Scientist: A methionine flanked by leucines marks this site on the CARD domain of human CARD14, and our binder is a nanobody.

The target sequence is DEETLWEMMESHRHRIVRCICPSRLTPYLRQAKVLCQLDEEEVLHSPRLTNSAMRAGHLLDLLKTRGKNGAIAFLESLKFHNPDVYTLVTGLQ

The starting binder is QLQLVESGGGLVQAGGSMRLSCAASRNSNAPYMGWHRQAPGKQRELVAKIFFTFPRYADSVKGRFTISRDNTKNTVYLQMNSLKVEDTAVYYCAAKDLRSDETYWGQGTQVTVSS

The two are predicted to dock like this:
Amino acid sequence: DEETLWEMMESHRHRIVRCICPSRLTPYLRQAKVLCQLDEEEVLHSPRLTNSAMRAGHLLDLLKTRGKNGAIAFLESLKFHNPDVYTLVTGLQ
Amino acid sequence: QLQLVESGGGLVQAGGSMRLSCAASRNSNAPYMGWHRQAPGKQRELVAKIFFTFPRYADSVKGRFTISRDNTKNTVYLQMNSLKVEDTAVYYCAAKDLRSDETYWGQGTQVTVSS
Repeated sequence: DEETLWEMMESHRHRIVRCICPSRLTPYLRQAKVLCQLDEEEVLHSPRLTNSAMRAGHLLDLLKTRGKNGAIAFLESLKFHNPDVYTLVTGLQ
Repeated sequence: QLQLVESGGGLVQAGGSMRLSCAASRNSNAPYMGWHRQAPGKQRELVAKIFFTFPRYADSVKGRFTISRDNTKNTVYLQMNSLKVEDTAVYYCAAKDLRSDETYWGQGTQVTVSS
């Protein structure tokens, strides 16, 4: 369920935000319709987000507002782009 | 197409233990895996499920049964301890993907608990 998915991911937030590159993930998240163009521009280009960890944290916070599909799409993007992080978070390979 | 193969069933005396295994064929790391059972004349009921690494149990088996999965294989296990005659049933492995409502079922393995 959605709440369990976010609890699982939040327990590994530190590792997620340090390891992902948001610009590699946002194209899939746009295709999955869990981000719009304005969301992507904010995550990648907001002057308030001064480093990769801040951009990654903001991306996670945005996806929390996008229902179960936000969580699923994020996990799918991790599986493809950051398989070691996916395995850490989910316990699956 | 996902196929599930159960093993480990058989006959055991009440109070005994038994371990069931379920291996998923090819190319599947299903987030939901679990065990259901169906006793004669009764409806199939959930016994235990595991969502990624988080287990859940039916009240009737809590404290006696343990579900686990092998992270390096697409295999789920059900360790059954302190077995009772009422645990007698055909046990079915189930798996489900995150996006699909479709549940994949094994063919079942008989567990018989004798007094």

Both are numbered sequentially, without antibody numbering. How are variants judged?

Colleague: Nothing is measured in a lab; structures and outcomes alike are computed. Each variant is compared with the parent sequence, the best design so far, and only edits that improve on it carry forward.

Scientist: Does leucine in place of Phe52 weaken the interaction?

Colleague: Yes, the predicted interaction is far weaker. This CDR2 ring nestles among the target's Leu5, Met8, Leu75, Thr90 and Leu92, and with leucine the binder cannot be placed reliably. Leucine is also hydrophobic, so the ring's size and shape probably matter.

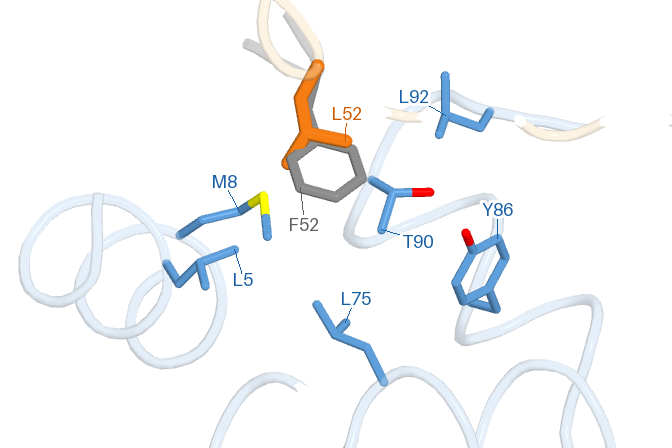
Leucine (orange) in place of Phe52 (gray), with target residues including Leu5, Met8 and Leu92 in blue. In every panel, a dashed line is a polar contact in that particular model; the text follows the consensus of the predictions, so the two can differ.

Scientist: Does lysine in place of Arg56 leave binding unchanged?

Colleague: Yes, predicted binding is about the same. This CDR2 arginine only grazes the target's Thr4, and lysine finds no lasting contact, so there seems little to lose here.

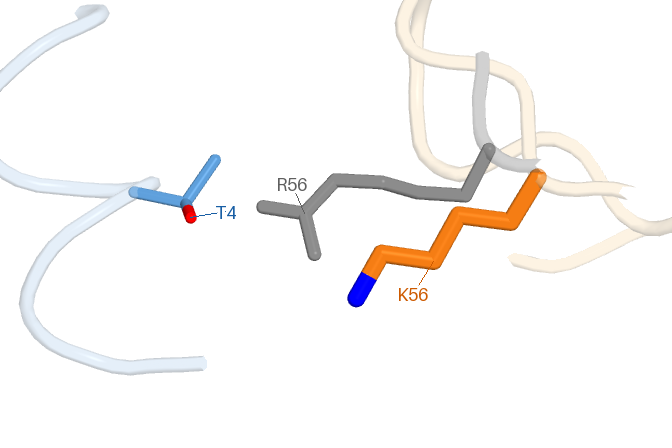
Lysine in place of Arg56, beside target Thr4.

Scientist: Can you tell me if isoleucine in place of Arg99 makes a weaker binder?

Colleague: Yes, a far weaker one in the prediction. This CDR3 arginine forms a salt bridge with the target's Glu76, hydrogen-bonds to its Asn69 and lies against its Ile72. Isoleucine can supply neither polar interaction, which may be why no dependable arrangement emerges.

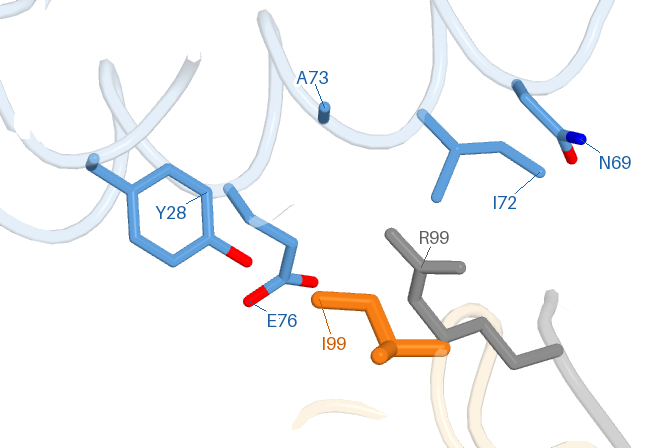
Isoleucine in place of Arg99, with target Asn69, Ile72 and Glu76.

Scientist: What is the expected outcome of asparagine in place of Phe51?

Colleague: Probably unchanged binding. The CDR2 ring rests on the target's Thr4 and Leu5, whereas asparagine holds no steady contact. That ring appears dispensable.

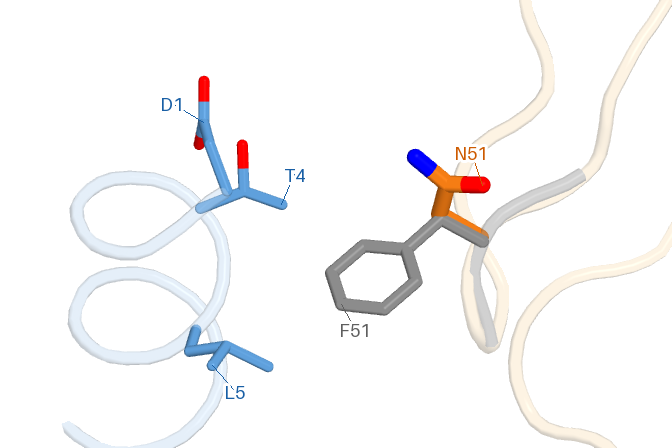
Asparagine in place of Phe51, with target Asp1, Thr4 and Leu5.

Scientist: Do asparagine in place of Thr53 and valine in place of Phe54 weaken the interaction?

Colleague: No, the modelled interaction is essentially unaffected. In CDR2, position 53 loses its faint touch on the target's Thr90 and Gly91, while position 54 goes from covering the target's Thr4 and Met8 to brushing Thr4. Neither old side chain seems essential.

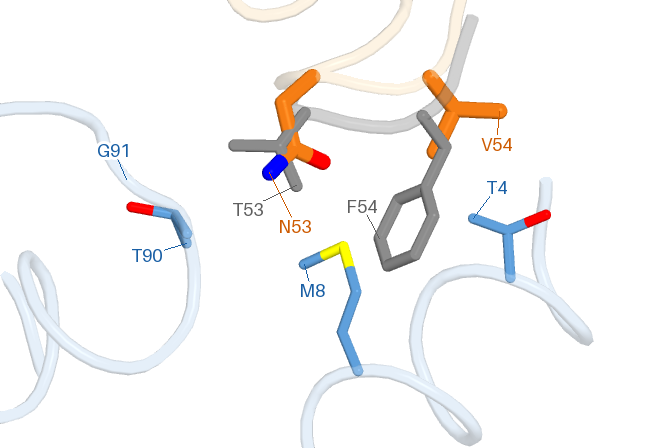
Asparagine and valine in place of Thr53 and Phe54, with target Thr4, Met8, Thr90 and Gly91.

Scientist: Does tyrosine in place of Phe52 leave binding unchanged?

Colleague: No, predicted binding probably goes down. Tyrosine keeps most of the ring's contacts but loses the target's Leu75. Its hydroxyl may sit poorly in such nonpolar surroundings.

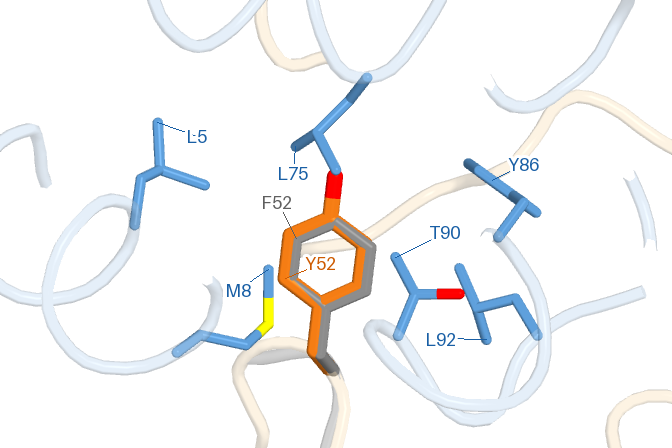
Tyrosine in place of Phe52, with target Met8, Leu75 and Leu92.

Scientist: I wonder whether leucine in place of Thr53 makes a weaker binder.

Colleague: Not weaker, just about equivalent as computed. Leucine leans on the target's Gly91, which threonine only skims, but the binder's Phe52 and Phe54 each lose some packing. Those changes may cancel.

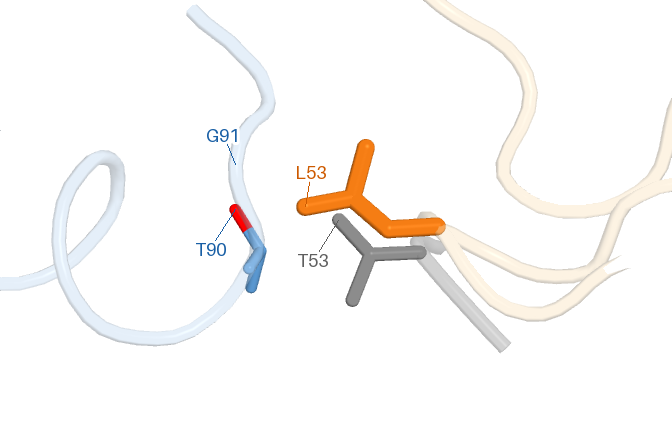
Leucine in place of Thr53, with target Thr90 and Gly91.

Scientist: What is expected from isoleucine in place of Phe51 with valine in place of Phe54?

Colleague: Improved binding is predicted, and both edits enter the parent sequence. Position 51 shifts from the target's Thr4 and Leu5 to its Asp1 and Thr4, while valine retains contact with target Thr4 and Met8. Salt bridges appear from binder Lys49 to target Asp1 and from binder Arg56 to target Glu7. Smaller side chains may let CDR2 settle against this helix, though this comparison cannot separate the edits.

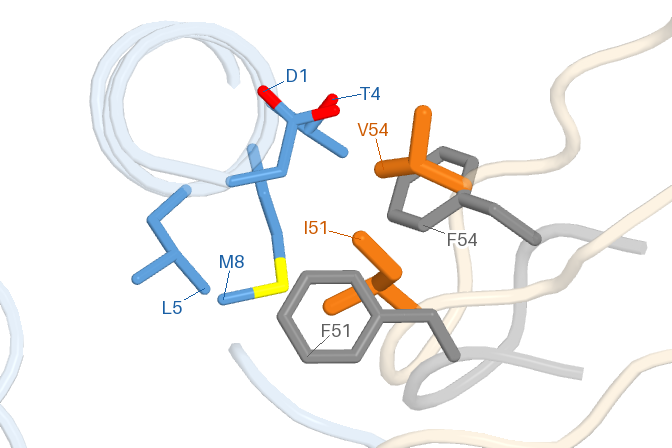
Isoleucine and valine in place of Phe51 and Phe54, with target Asp1, Thr4, Leu5 and Met8.

Scientist: Does asparagine in place of Thr53, now alone, weaken the interaction?

Colleague: No, the predicted interaction tightens, and the edit is kept. Asparagine preserves threonine's packing against the target's Thr90, and its amide adds a hydrogen bond to the backbone of target Val89. It makes no such bond in the earlier variant that still has Phe51, so its benefit seems to depend on how the loop sits.

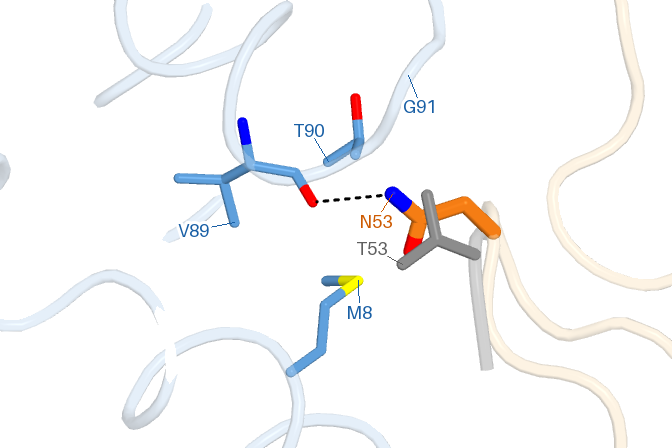
Asparagine in place of Thr53, with target Val89 and Thr90.

Scientist: Do glutamine in place of Ile51 and threonine in place of Phe52 leave binding unchanged?

Colleague: No, computed binding falls sharply. The parent sequence has Ile51 against the target's Asp1 and Thr4, and Phe52 in the hydrophobic patch; this variant has no trustworthy placement. Losing the ring is a plausible cause, but glutamine may contribute.

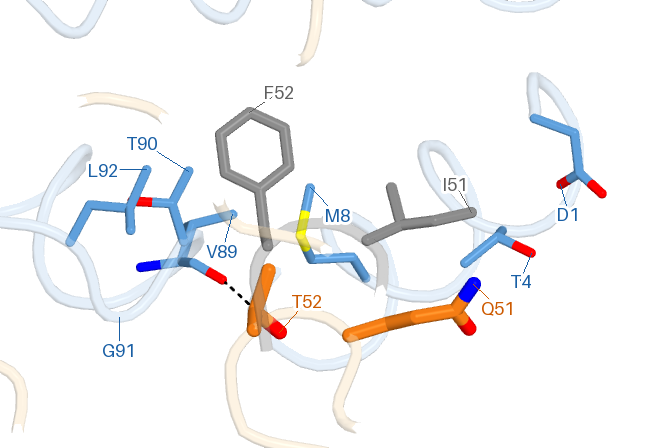
Glutamine and threonine in place of Ile51 and Phe52, with target Thr4, Met8 and Leu92.

Scientist: Would lysine in place of Arg56, with tryptophan in place of Arg99, make a weaker binder?

Colleague: Yes, a far weaker one by prediction. Lysine still touches the target's Thr4 but loses the hydrogen bond to it and the salt bridge to target Glu7. Tryptophan covers the target's Ile72, Ala73 and Glu76 without pairing with that glutamate's charge. Packing apparently cannot replace the lost polar contacts, though either edit could be responsible.

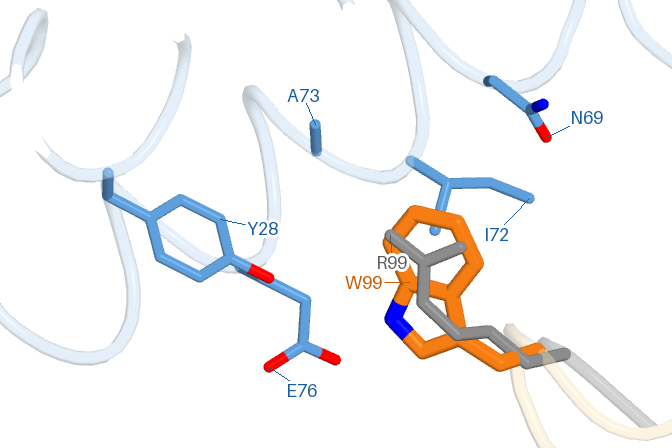
Tryptophan in place of Arg99, with target Ile72, Ala73 and Glu76.

Scientist: What is the expected outcome of serine in place of Ile51?

Colleague: Probably unchanged binding. Serine gives up isoleucine's contacts with the target's Asp1 and Thr4, and the binder's Lys49 loses its salt bridge. New hydrogen bonds from binder Asn29 to the backbone of target Gln93 may compensate.

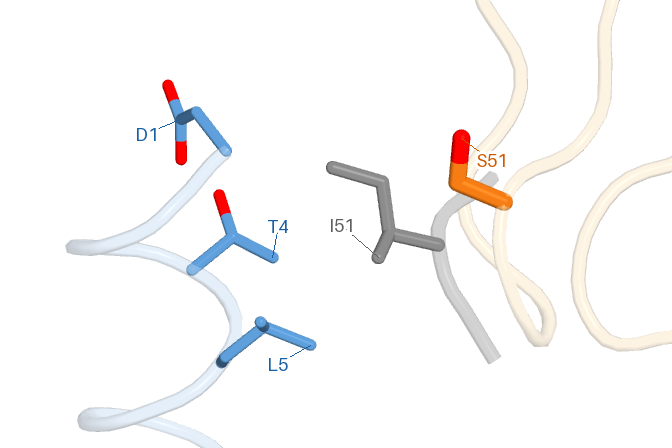
Serine in place of Ile51, with target Asp1, Thr4 and Leu5.

Scientist: Does tyrosine in place of Arg99 weaken the interaction?

Colleague: Yes, it greatly weakens the modelled interaction. Like arginine, tyrosine lies against the target's Ile72 and Glu76, but a neutral hydrogen bond replaces the salt bridge. That points to positive charge as the important feature.

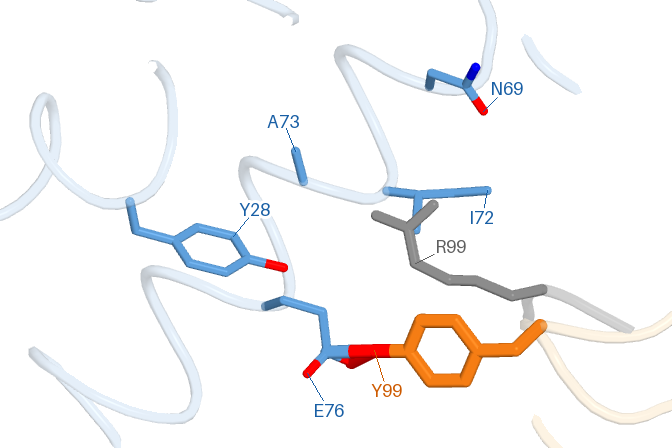
Tyrosine in place of Arg99, with target Ile72 and Glu76.

Scientist: Does tryptophan in place of Tyr32 leave binding unchanged?

Colleague: No, predicted binding goes up, and this becomes the parent sequence. The CDR1 tyrosine hardly reaches the target's Asp1, Leu5 and Lys68, whereas tryptophan hydrogen-bonds to Asp1. Binder Lys96 also gains a salt bridge to that aspartate, and the backbone of binder Leu98 bonds to target Lys68. The larger ring may help seat CDR3 as well.

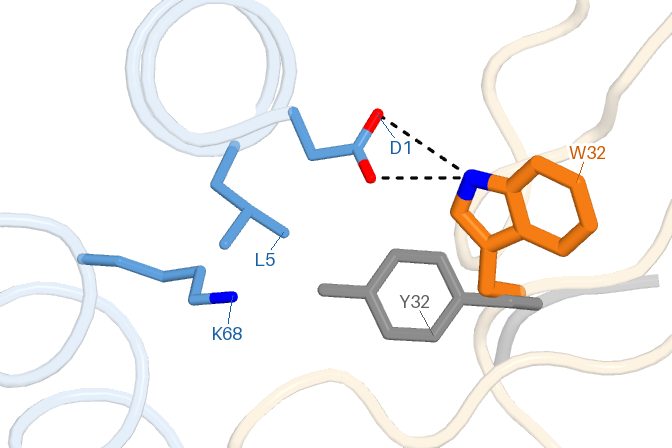
Tryptophan in place of Tyr32, with target Asp1, Leu5 and Lys68.

Scientist: Can you tell me if methionine in place of Val54 makes a weaker binder?

Colleague: Not weaker, just comparable in the prediction. The longer side chain keeps the target's Thr4 and Met8 and reaches its Glu7, but the binder's Trp32 and Asn53 lose their hydrogen bonds, perhaps offsetting the gain.

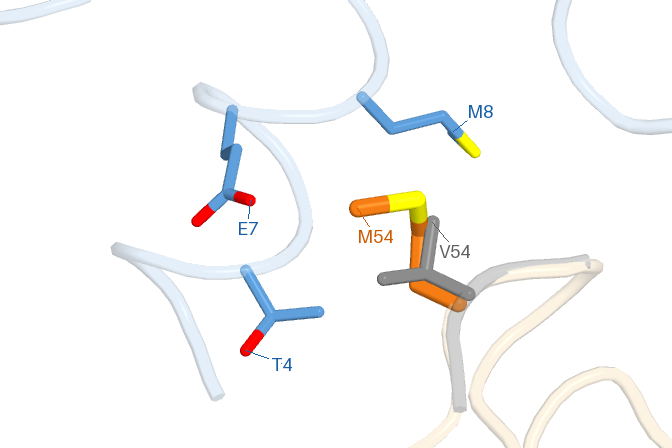
Methionine in place of Val54, with target Thr4, Glu7 and Met8.

Scientist: What is expected from tyrosine in place of Ile51 with isoleucine in place of Phe52?

Colleague: Greatly diminished binding is predicted. No reliable arrangement replaces the old packing around the target's Thr4 and Met8. An aromatic ring at binder position 51 apparently cannot stand in for one at 52, though the edits are not separated.

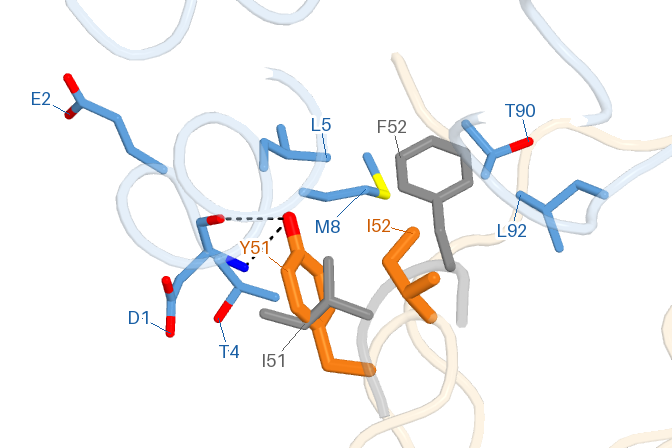
Tyrosine and isoleucine in place of Ile51 and Phe52, with target Thr4, Leu5 and Met8.

Scientist: Do glutamine in place of Arg56 and tryptophan in place of Leu98 weaken the interaction?

Colleague: Yes, the computed interaction is far weaker. Glutamine trades the salt bridge with target Glu7 for a hydrogen bond to target Thr4. In CDR3, tryptophan spreads over the target's Leu5, Lys68 and Ile72 but loses the backbone bond to Lys68, and the binder's Trp32 and Asn53 also lose hydrogen bonds. Lost charge, added bulk or both could explain it.

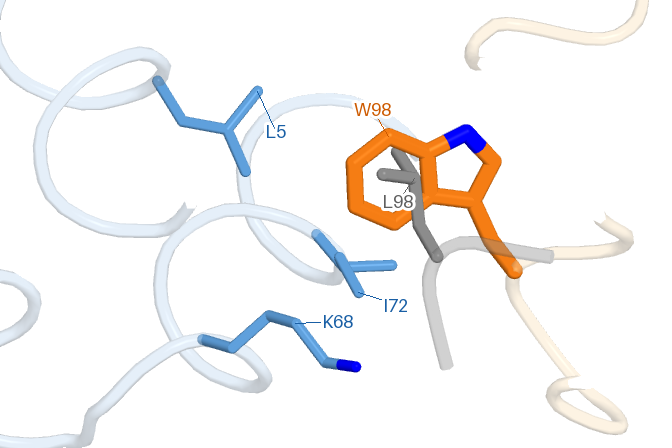
Tryptophan in place of Leu98, with target Leu5, Lys68 and Ile72.

Scientist: Do isoleucine in place of Phe52 and asparagine in place of Arg99 leave binding unchanged?

Colleague: No, predicted binding drops steeply. The ring in the hydrophobic patch and the charge facing target Glu76 both go, and the binder's position becomes uncertain. That fits the single edits at each position.

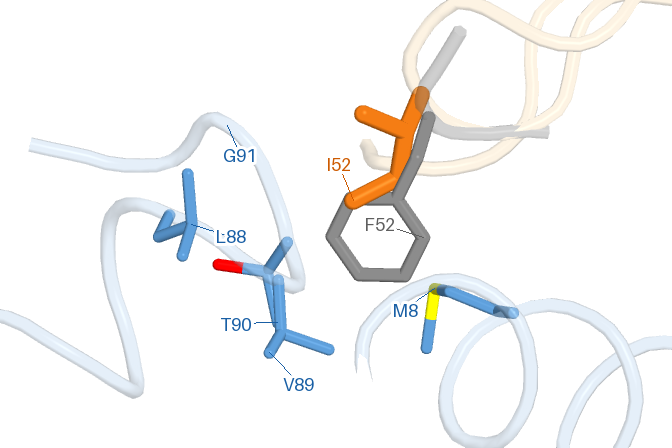
Isoleucine in place of Phe52, with the old binder laid onto the new pose, near target Met8, Val89 and Thr90.

Scientist: I wonder whether tyrosine in place of Trp32, with leucine in place of Ile51, makes a weaker binder.

Colleague: Yes, a weaker one as modelled. Tyrosine merely brushes the target's Asp1, losing the hydrogen bond, while leucine keeps isoleucine's contacts and adds target Leu5. Undoing the earlier tryptophan gain is a likely explanation, but leucine's own effect is unknown.

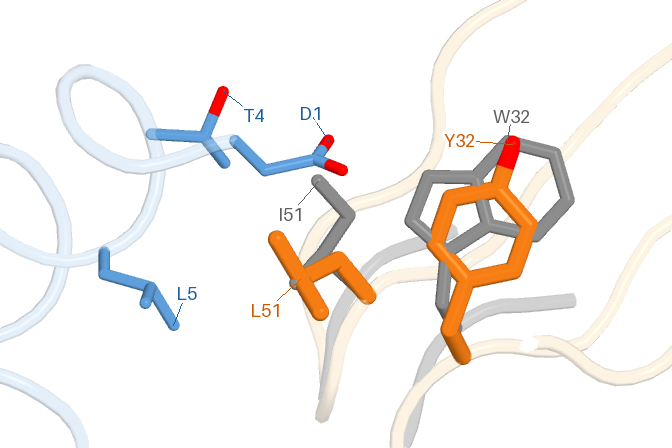
Tyrosine and leucine in place of Trp32 and Ile51, with target Asp1, Thr4 and Leu5.

Scientist: Which design comes out best overall?

Colleague: The one with tryptophan in place of Tyr32, isoleucine in place of Phe51, asparagine in place of Thr53 and valine in place of Phe54. It is predicted to bind far better than the start, with a confidently modelled interface.

Its sequence is QLQLVESGGGLVQAGGSMRLSCAASRNSNAPWMGWHRQAPGKQRELVAKIIFNVPRYADSVKGRFTISRDNTKNTVYLQMNSLKVEDTAVYYCAAKDLRSDETYWGQGTQVTVSS

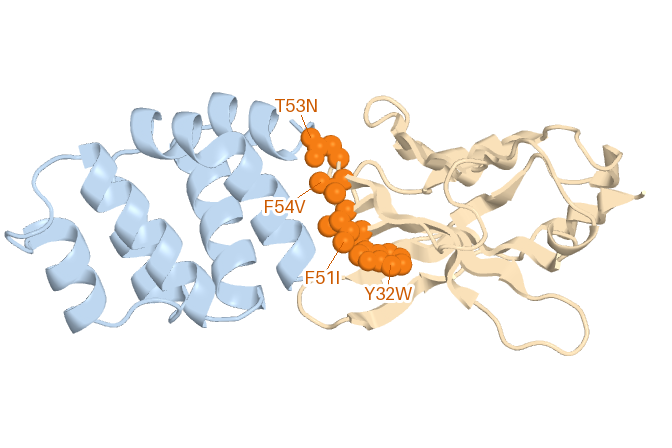
The whole final complex, with the target pale blue, the binder pale orange and side chains that differ from the start as orange spheres.

Scientist: So what does this target want from a binder?

Colleague: The predictions favor two anchors: phenylalanine at binder position 52, among the target's Met8 and nearby leucines, and arginine at binder position 99, paired with target Glu76.

Around them, they favor Trp32 donating a hydrogen bond to target Asp1, Asn53 bonding to the target's backbone, and the binder's positive Lys49, Lys96 and Arg56 facing the target's acidic Asp1 and Glu7. Binder positions 51 and 54 are more forgiving: isoleucine and valine together do better than two phenylalanines, and serine at 51 or methionine at 54 does about as well.

They argue against an aliphatic or polar replacement for Phe52, probably even tyrosine, and against a neutral residue at 99. Be wary, too, of trading salt bridges for bulk, since both variants that replace Arg56 and put tryptophan in CDR3 fare far worse despite their added packing.